The target is the LytR/CpsA/Psr regulator C-terminal domain-containing protein.

Target sequence: MQVVNASSRSGLAGEVSETLNSLGFDVGEPESADQPTTETVIRFSPDQAAAAEVLRATVPSASEVPDPGSTNVLQLVLGQSFDDVVRAPSEPIALAAPTTEASAEPAVTCT

Starting minibinder sequence: SLFSEKMLRRVEEEARARGLSVEEAYERLREILRRRGLGGPRAERAIRAYIAASLLAGYKPPNQEEFVEEVARRVEEYLRRYASAS

This is the structural model for those sequences.
Amino acid sequence: MQVVNASSRSGLAGEVSETLNSLGFDVGEPESADQPTTETVIRFSPDQAAAAEVLRATVPSASEVPDPGSTNVLQLVLGQSFDDVVRAPSEPIALAAPTTEASAEPAVTCT
Amino acid sequence: SLFSEKMLRRVEEEARARGLSVEEAYERLREILRRRGLGGPRAERAIRAYIAASLLAGYKPPNQEEFVEEVARRVEEYLRRYASAS
């Protein structure tokens, strides 16, 4: 996937790309738009629709915009509306539920 | 692709932790969609993608049957919306 800086903020796409990569997304080199935009959008081809849903859950300020004429496209376009929220994919896992030994490895039963 | 090895391993861990079978869900979904005239390579890729997306986006089906039904609904909507992409 690609992150595109369509905001006035220098280096934003690089920072967001690094964060998304740390969350497990396979992110290419950051890009810049020729002109800034207002909206933050996720552009995706039909073959990427499921991935776009995960990305939208990660970047809640973004709106999904399908591009039905393309293939293998997934772009996060950061507009002036981007609110700096990039969060882990939803965590249905109870790992965040605090217990006494949160830092140690769990029991081997998970294998 | 969007899903790294790290995320795919996460998908398997999520399914195991909840007692869900990804392999059984995949096979059931292939048959469901085939019976509805929506089978084929694009549908099979969509099933894999929507199984993963359902687990990663925090959607928590309470059992295997509801998991299969939810993914079937999402994949059908996807295929009908993008049917010409067959």
């Amino acid at each position: 996937m690609q992150v595109v800086n369509a905001s006035s903020r220098s280096g934003l796409a690089g920072e967001v790309s690094e964060t998304l990569n740390s969350l497990g997304f396979d992110v290419g080199e950051p890009e810049s738009a020729d002109q800034p935009t207002t909206e933050t959008v996720i552009r995706f081809s039909p073959d990427q629709a499921a991935a776009a849903e995960v990305l939208r859950a990660t970047v809640p300020s973004a709106s999904e915009v399908p591009d039905p004429g393309s293939t293998n496209v997934l772009q996060l376009v950061l507009g002036q509306s981007f609110d700096d929220v990039v969060r882990a994919p939803s965590e249905p896992i109870a790992l965040a539920a605090p217990t006494t030994e949160a830092s140690a490895e769990p029991a081997v039963t998970c294998t | 692709s969007l899903f790294s090895e790290k995320m795919l391993r996460r998908v398997e861990e999520e399914a195991r932790a909840r007692g869900l079978s990804v392999e059984e869900a995949y096979e059931r979904l292939r048959e469901i969609l085939r019976r509805r005239g929506l089978g084929g390579p694009r549908a099979e890729r969509a099933i894999r993608a929507y199984i993963a997306a359902s687990l990663l986006a925090g959607y928590k089906p309470p059992n295997q049957e509801e998991f299969v039904e939810e993914v079937a609904r999402r994949v059908e909507e996807y295929l009908r919306r993008y049917a010409s992409a067959s």

All structures and outcomes here are computed predictions, untested by experiment.

Binder Phe3, in the opening loop, rests against target Ala51 and Val54, while binder Tyr50, in helix 3, lies on target Ala50. Does p.Phe3Leu/p.Tyr50Phe reduce predicted affinity? Yes, sharply, so the starting sequence remains the baseline, the design to build on and beat. The variant has no reliable placement on the target, and the effects of the lost ring and the lost hydroxyl cannot be separated here.

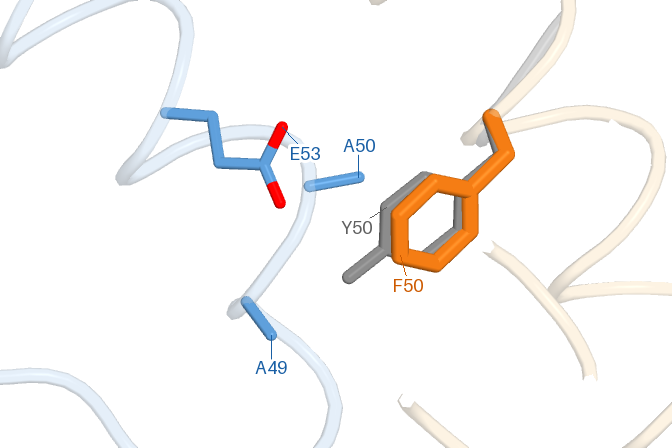
The p.Tyr50Phe swap, laid onto the earlier pose, with the old side chain gray, the new one orange and target Ala49, Ala50 and Glu53 blue. These views use one predicted model apiece and draw its polar contacts as dashes; the text goes by what most predictions agree on, which may be fewer bonds.

Would you keep or drop p.Tyr50Phe alone, which removes only the hydroxyl from the ring on target Ala50? Drop it; predicted binding suffers. Again the binder cannot be placed with confidence, so the hydroxyl's role is unclear. The milder loss suggests that the Phe3 swap adds harm of its own in the previous design.

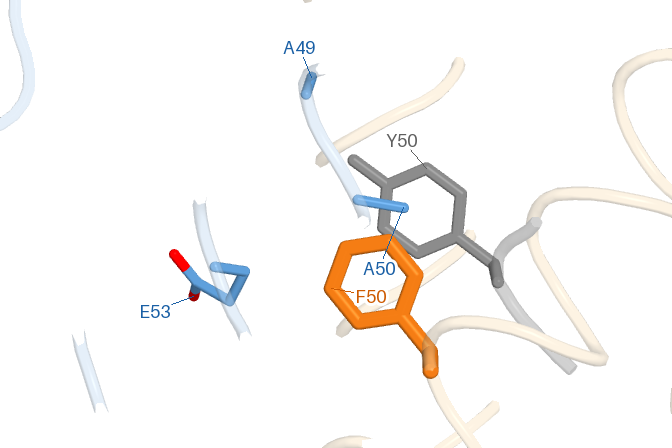
The p.Tyr50Phe swap beside target Ala49, Ala50 and Glu53.

Binder Met7, in helix 1, lies against target Gly24 and Phe25. Would passing over p.Met7Leu mean missing a better binder? No, predicted binding declines. Leucine keeps target Gly24 but trades Phe25 for Pro89 as the binder shifts. A branched side chain may be unable to follow methionine's longer, flexible path.

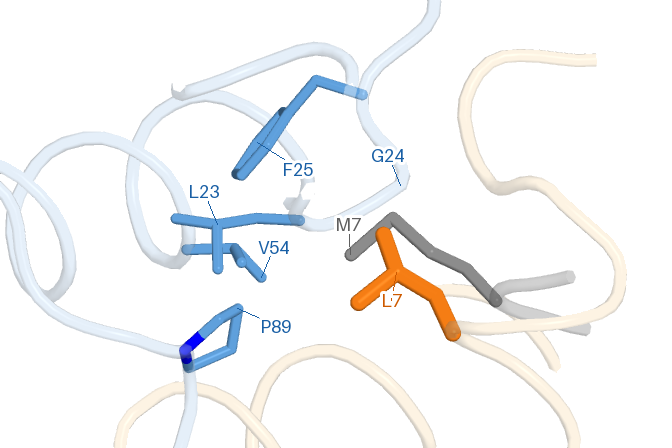
The p.Met7Leu swap with target Gly24, Phe25 and Pro89.

Binder Ala57, in helix 3, has no lasting contact with the target. Is p.Ala57Leu predicted to bind more strongly than the baseline, or more weakly? More strongly, and it becomes the baseline. Leucine reaches Glu53 and Val54 on a target helix, probably burying surface that alanine's methyl group leaves uncovered.

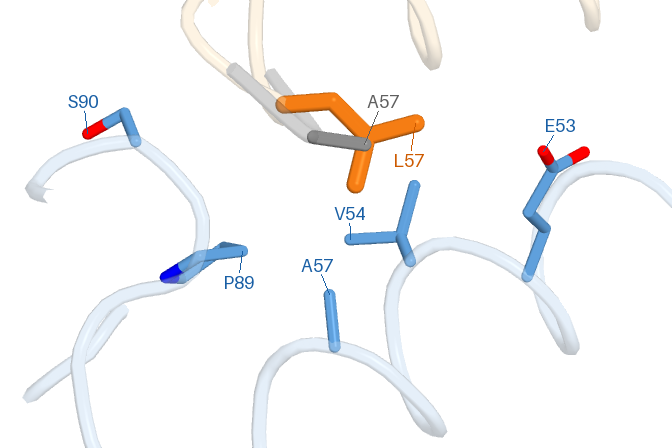
The p.Ala57Leu swap with target Glu53, Val54 and Ala57.

Binder Leu57 now covers target Glu53 and Val54, while Leu55, in the same binder helix, has no regular target partner. Would you expect p.Leu55Lys/p.Leu57His to help engagement? No, it is predicted to hinder it greatly. No trustworthy pose emerges. Polar replacements could spoil the new contact, the binder's own packing, or both.

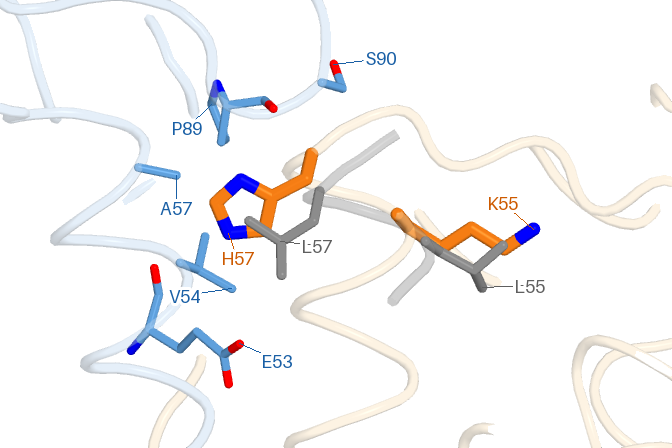
The p.Leu55Lys/p.Leu57His swaps, laid onto the earlier pose, near target Glu53 and Val54.

Binder Tyr50 meets target Ala50, and Tyr82, in the binder's closing loop, meets target Pro46. Does p.Tyr50Leu/p.Tyr82Leu reduce modelled affinity? Yes, by a wide margin, and the bound arrangement becomes uncertain. Flat rings may cover these small target residues better than leucine does, though either swap could be responsible.

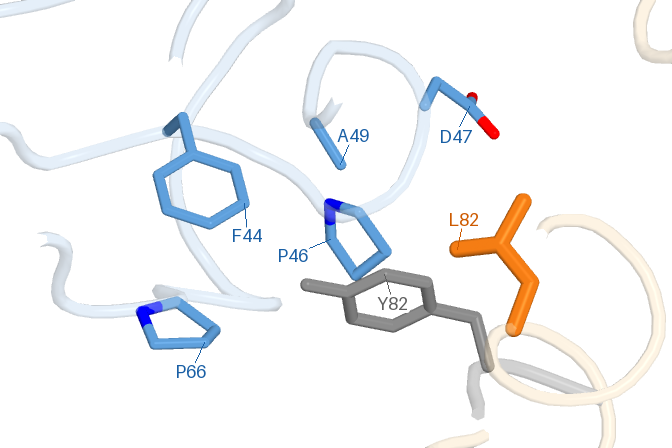
The p.Tyr82Leu swap with target Phe44, Pro46 and Pro66.

Binder Met7 touches target Gly24 and Phe25, and binder Ala49, in helix 3, only grazes target Ala50. Would you keep p.Met7Phe/p.Ala49Phe or drop it? Drop it; computed binding suffers badly. There is no dependable pose to inspect, but one or both rigid rings may be too bulky for the available space.

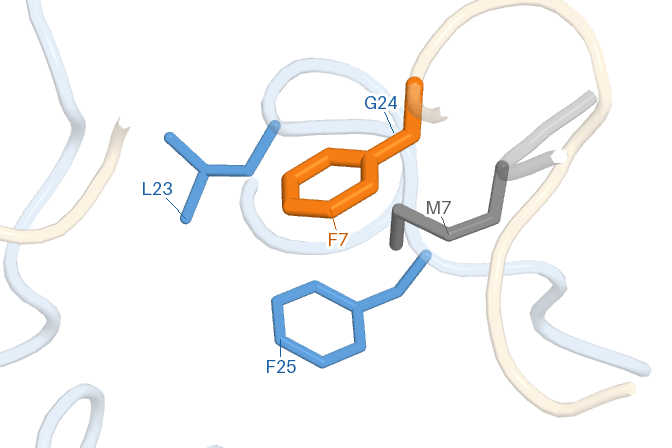
The p.Met7Phe swap beside target Leu23, Gly24 and Phe25.

In the baseline, Leu2 of the binder's opening loop leans on target Gln48, while binder Gln64, in helix 4, makes no stable target contact. Would skipping p.Leu2Ala/p.Gln64Glu mean missing a better binder? Yes, predicted binding improves, and both swaps join the baseline. Ala2 forms a backbone-to-backbone hydrogen bond with target Asp26, and binder Phe3 gains contact with target Phe25. The smaller residue may let the loop settle closer. Glu64 finds no target partner, although its contribution cannot be excluded.

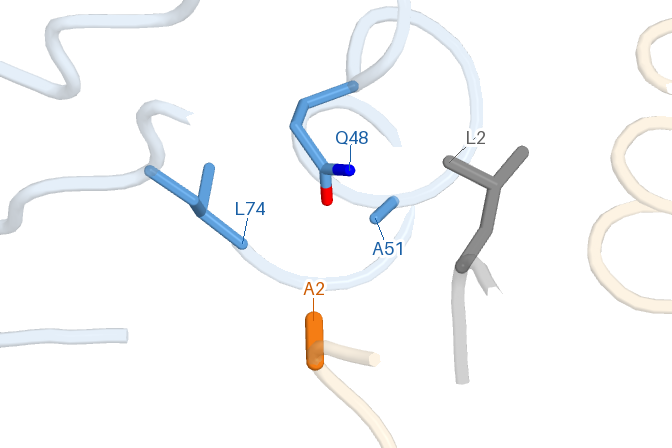
The p.Leu2Ala swap, with the old binder laid onto the new pose, near target Gln48, Ala51 and Leu74.

Ser1, at the binder's tip, brushes target Asp26. Binder Leu56, in helix 3, sits against target Val54 and shares a backbone hydrogen bond with target Ser90. Is p.Ser1Ile/p.Leu56Ala a stronger or a weaker binder? Much weaker, by prediction. The binder shifts, Ile1 skims target Gln48, and Ala56 keeps Val54 but loses the Ser90 bond. Binder Met7 also leaves target Phe25. Leucine's bulk may help seat the binder, though neither swap is isolated.

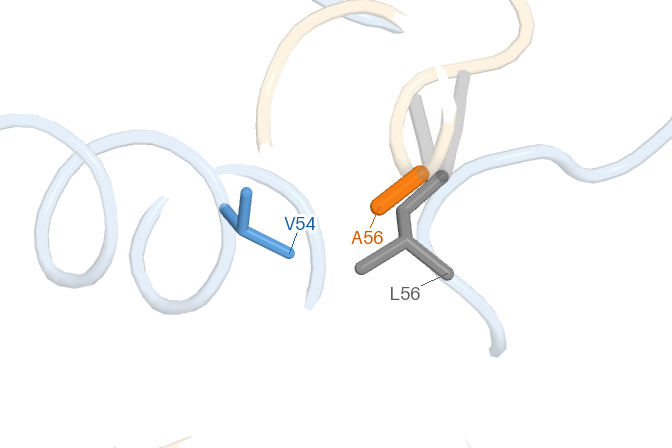
The p.Leu56Ala swap beside target Val54.

Binder Phe3 nestles among target Phe25, Ala51 and Val54, while binder Met7 covers target Gly24 and Phe25. Should p.Phe3Ile/p.Met7Leu help the binder engage? No, modelled engagement falls steeply. In the shifted pose, Ile3 just reaches target Gly24, where binder Leu7 and Lys6 also rest. Neither new side chain holds target Phe25, so the likely cost is a dismantled hydrophobic cluster.

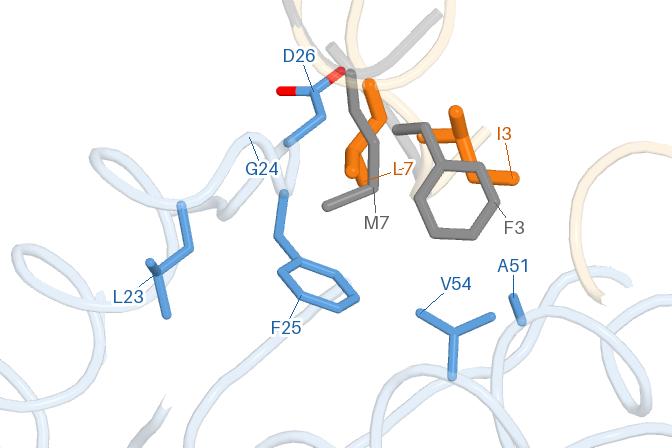
The p.Phe3Ile/p.Met7Leu swaps with target Gly24, Phe25, Ala51 and Val54.

Binder Leu57 lies across target Glu53 and Val54. Does restoring the original residue with p.Leu57Ala reduce predicted affinity? Yes, greatly. Alanine makes only glancing contact with target Ala57 and Pro89, which supports the idea that this position needs leucine's reach to press against the target helix.

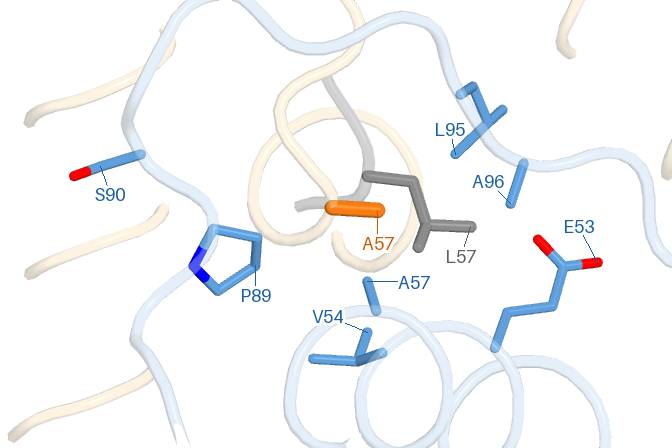
The p.Leu57Ala swap with target Glu53, Val54, Ala57 and Pro89.

Binder Ala53, in helix 3, sits against target Ala50. Is p.Ala53Asp one to keep or to drop? Drop it; predicted binding weakens. Aspartate touches target Ala50 and Val54 but brings its negative charge close to target Glu53. Repulsion probably outweighs the extra contact.

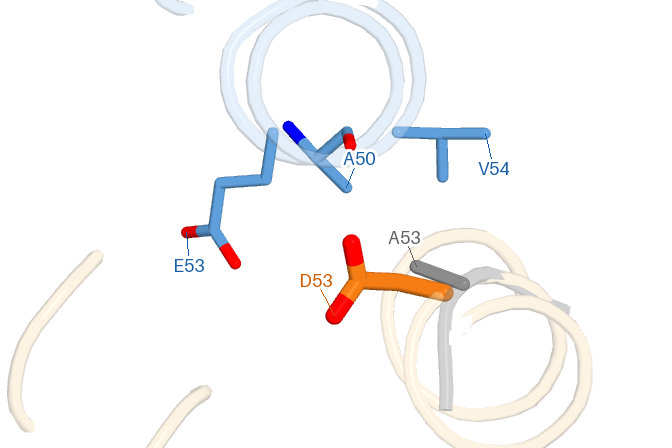
The p.Ala53Asp swap with target Ala50, Glu53 and Val54.

Binder Glu70, in helix 4, has no consistent target contact, while binder Tyr82 rests on target Pro46. Would leaving out p.Glu70Ala/p.Tyr82Val mean missing a better binder? No, computed binding drops sharply. Ala70 still has no partner, and Val82 scarcely reaches Pro46. Losing the ring against proline is the more visible explanation, though the other swap may contribute.

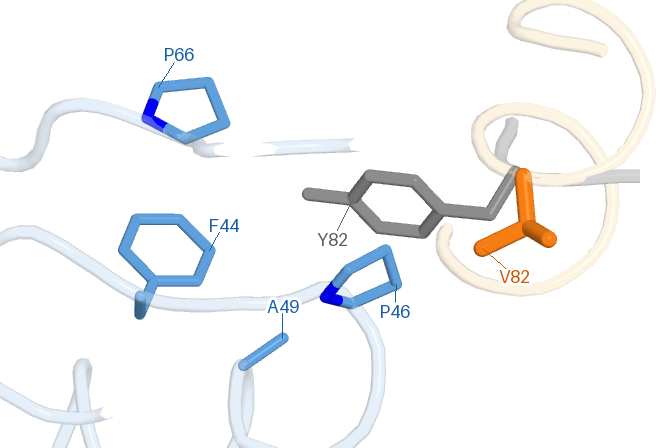
The p.Tyr82Val swap near target Phe44, Pro46 and Pro66.

Consider again binder Leu57, on target Glu53 and Val54. Which better describes p.Leu57Trp, stronger than the baseline or weaker? It is predicted to be far weaker, and no convincing bound arrangement appears. Tryptophan is plausibly too large for a space where alanine seems too small.

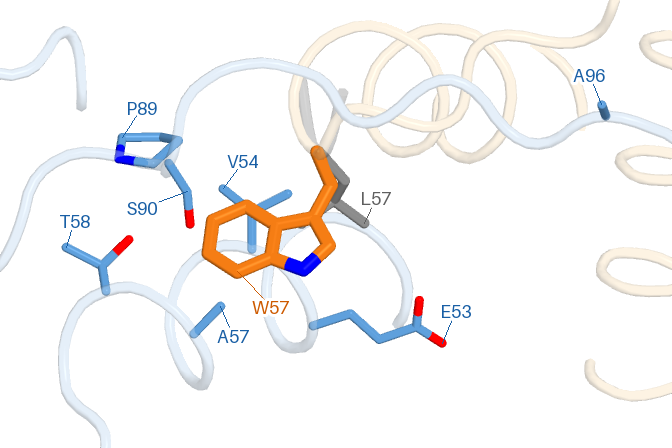
The p.Leu57Trp swap with target Glu53, Val54, Ala57 and Pro89.

Binder Ala2 bonds through its backbone to target Asp26, and binder Ala53 touches target Ala50. Would you expect p.Ala2Asn/p.Ala53Ile to aid engagement? No, the prediction is much worse. Asn2 keeps the backbone bond, adds a hydrogen bond to target Gln48 and touches target Ala51 and Leu74. Ile53 meets target Ala50, Glu53 and Val54, and binder Tyr50 now touches and hydrogen-bonds to Glu53. Yet the binder moves, and its Leu56 loses Val54. The added contacts seem to come at the price of a poorer overall fit.

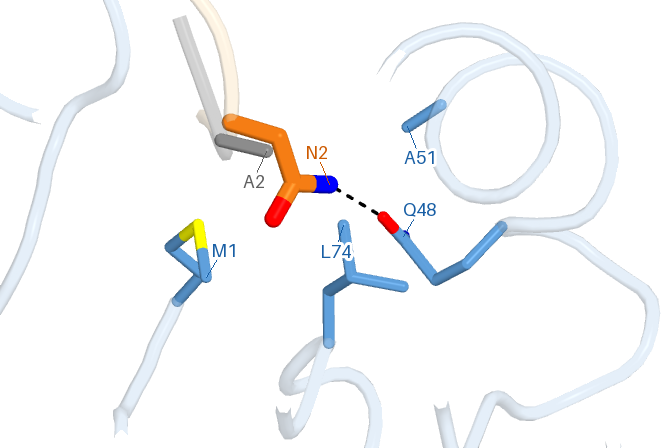
The p.Ala2Asn swap with target Gln48, Ala51 and Leu74.

Binder Glu70 and Arg73, both in helix 4, make no sustained contact with the target. Does p.Glu70Asp/p.Arg73Val reduce predicted affinity? No, it stays about the same, and the baseline is unchanged. Neither replacement engages the target, which probably explains the tolerance.

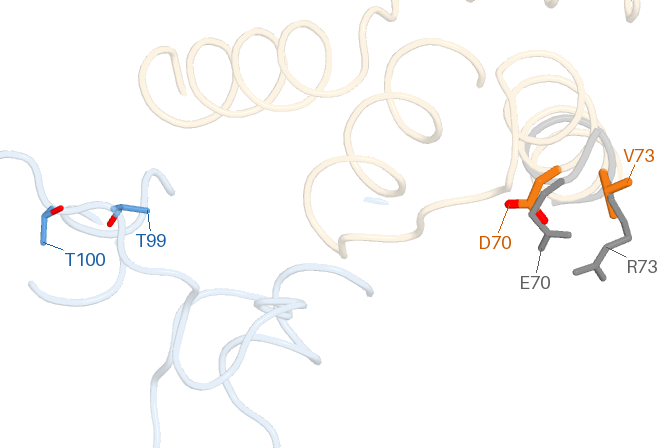
The p.Glu70Asp/p.Arg73Val swaps with target Thr99 and Thr100.

Also in helix 4, binder Arg74 forms a salt bridge with target Glu53. Binder Tyr78 lies on target Pro46 and Ala49 and hydrogen-bonds to the Pro46 backbone. Would you keep p.Arg74Phe/p.Tyr78Phe? Drop it; modelled binding suffers heavily. Phe74 finds no partner, and Phe78 retains the packing without the hydrogen bond. At least one of the two polar links appears important.

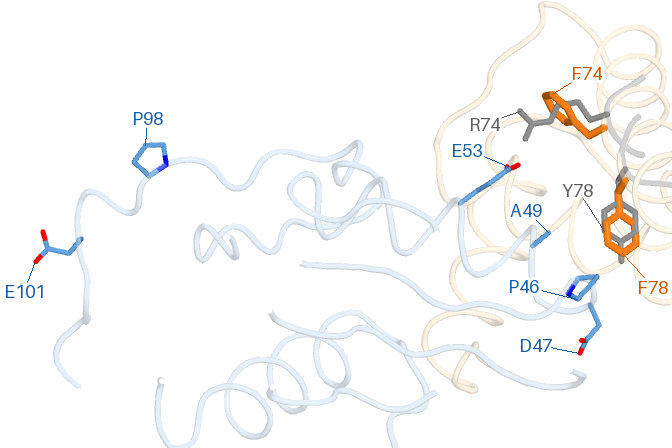
The p.Arg74Phe/p.Tyr78Phe swaps with target Pro46, Ala49 and Glu53.

Binder Tyr26, in helix 2, and Ala43, in helix 3, have no persistent target contacts. Would setting aside p.Tyr26Phe/p.Ala43Val mean missing a better binder? Yes, it is predicted to bind better, and both swaps enter the baseline. Neither new residue engages the target, so their contacts do not explain the gain. More hydrophobic side chains might steady the binder's own fold.

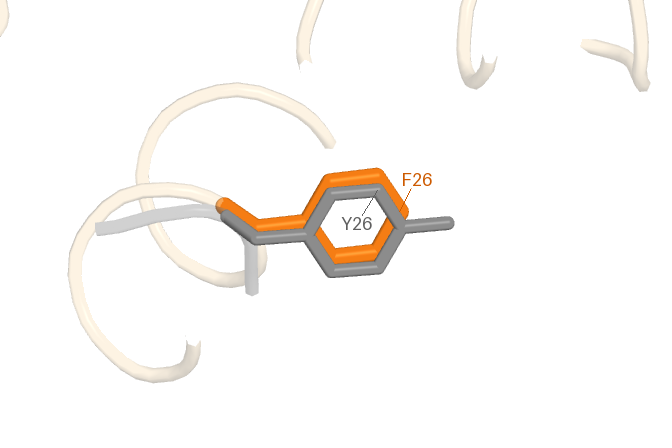
The p.Tyr26Phe swap, with no target residue near enough to draw.

Binder Tyr50 still lies on target Ala50, and binder Tyr82 now spans target Pro46 and Pro66. Is p.Tyr50Phe/p.Tyr82Val stronger or weaker than the baseline? Far weaker, as modelled, so the baseline stands. Phe50 touches target Ala49 and Ala50, while Val82 keeps Pro46 but loses Pro66. Removing the hydroxyl is already unfavorable alone, and reduced proline coverage may add to the cost.

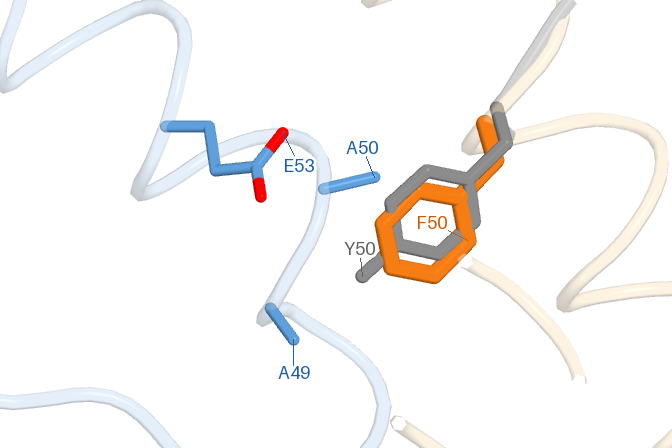
The p.Tyr50Phe swap near target Ala49, Ala50 and Glu53.

The best design overall carries p.Leu2Ala/p.Tyr26Phe/p.Ala43Val/p.Ala57Leu/p.Gln64Glu. It is predicted to bind far better than the start, with a confidently modelled interface.

Final sequence: SAFSEKMLRRVEEEARARGLSVEEAFERLREILRRRGLGGPRVERAIRAYIAASLLLGYKPPNEEEFVEEVARRVEEYLRRYASAS

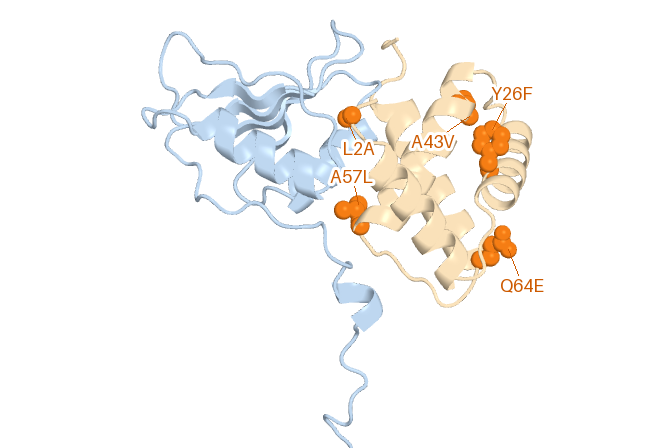
The whole final complex, with the target pale blue, the binder pale orange and side chains that differ from the start as orange spheres.

What, then, does this target want? At the start of the binder, the predictions favor a small residue at position 2, whose backbone pairs with target Asp26, and an aromatic Phe3 and flexible Met7 gathered around target Phe25. Binder Ser4 and Lys6 add hydrogen bonds to the target backbone at Gly24 and Ser22, though no swap tests them.

In binder helix 3, they favor Tyr50 and a small, uncharged Ala53 over target Ala50, with leucines at 56 and 57 against target Val54. Leu57 is the only gain traced to a single swap. Farther along, they favor a positive Arg74 opposite target Glu53, Tyr78 hydrogen-bonded to the backbone of target Pro46, and the Tyr82 ring across target Pro46 and Pro66. Support for these three comes from paired swaps, as does the hint that changes outside the interface can help.

The predictions discourage a negative charge beside target Glu53, branched replacements for binder Phe3 and Met7, a very small or very large residue at binder position 57, and stripping the interface tyrosines of their rings or hydroxyls. They also give no reason to prize extra contacts that move the binder off the ones it already makes.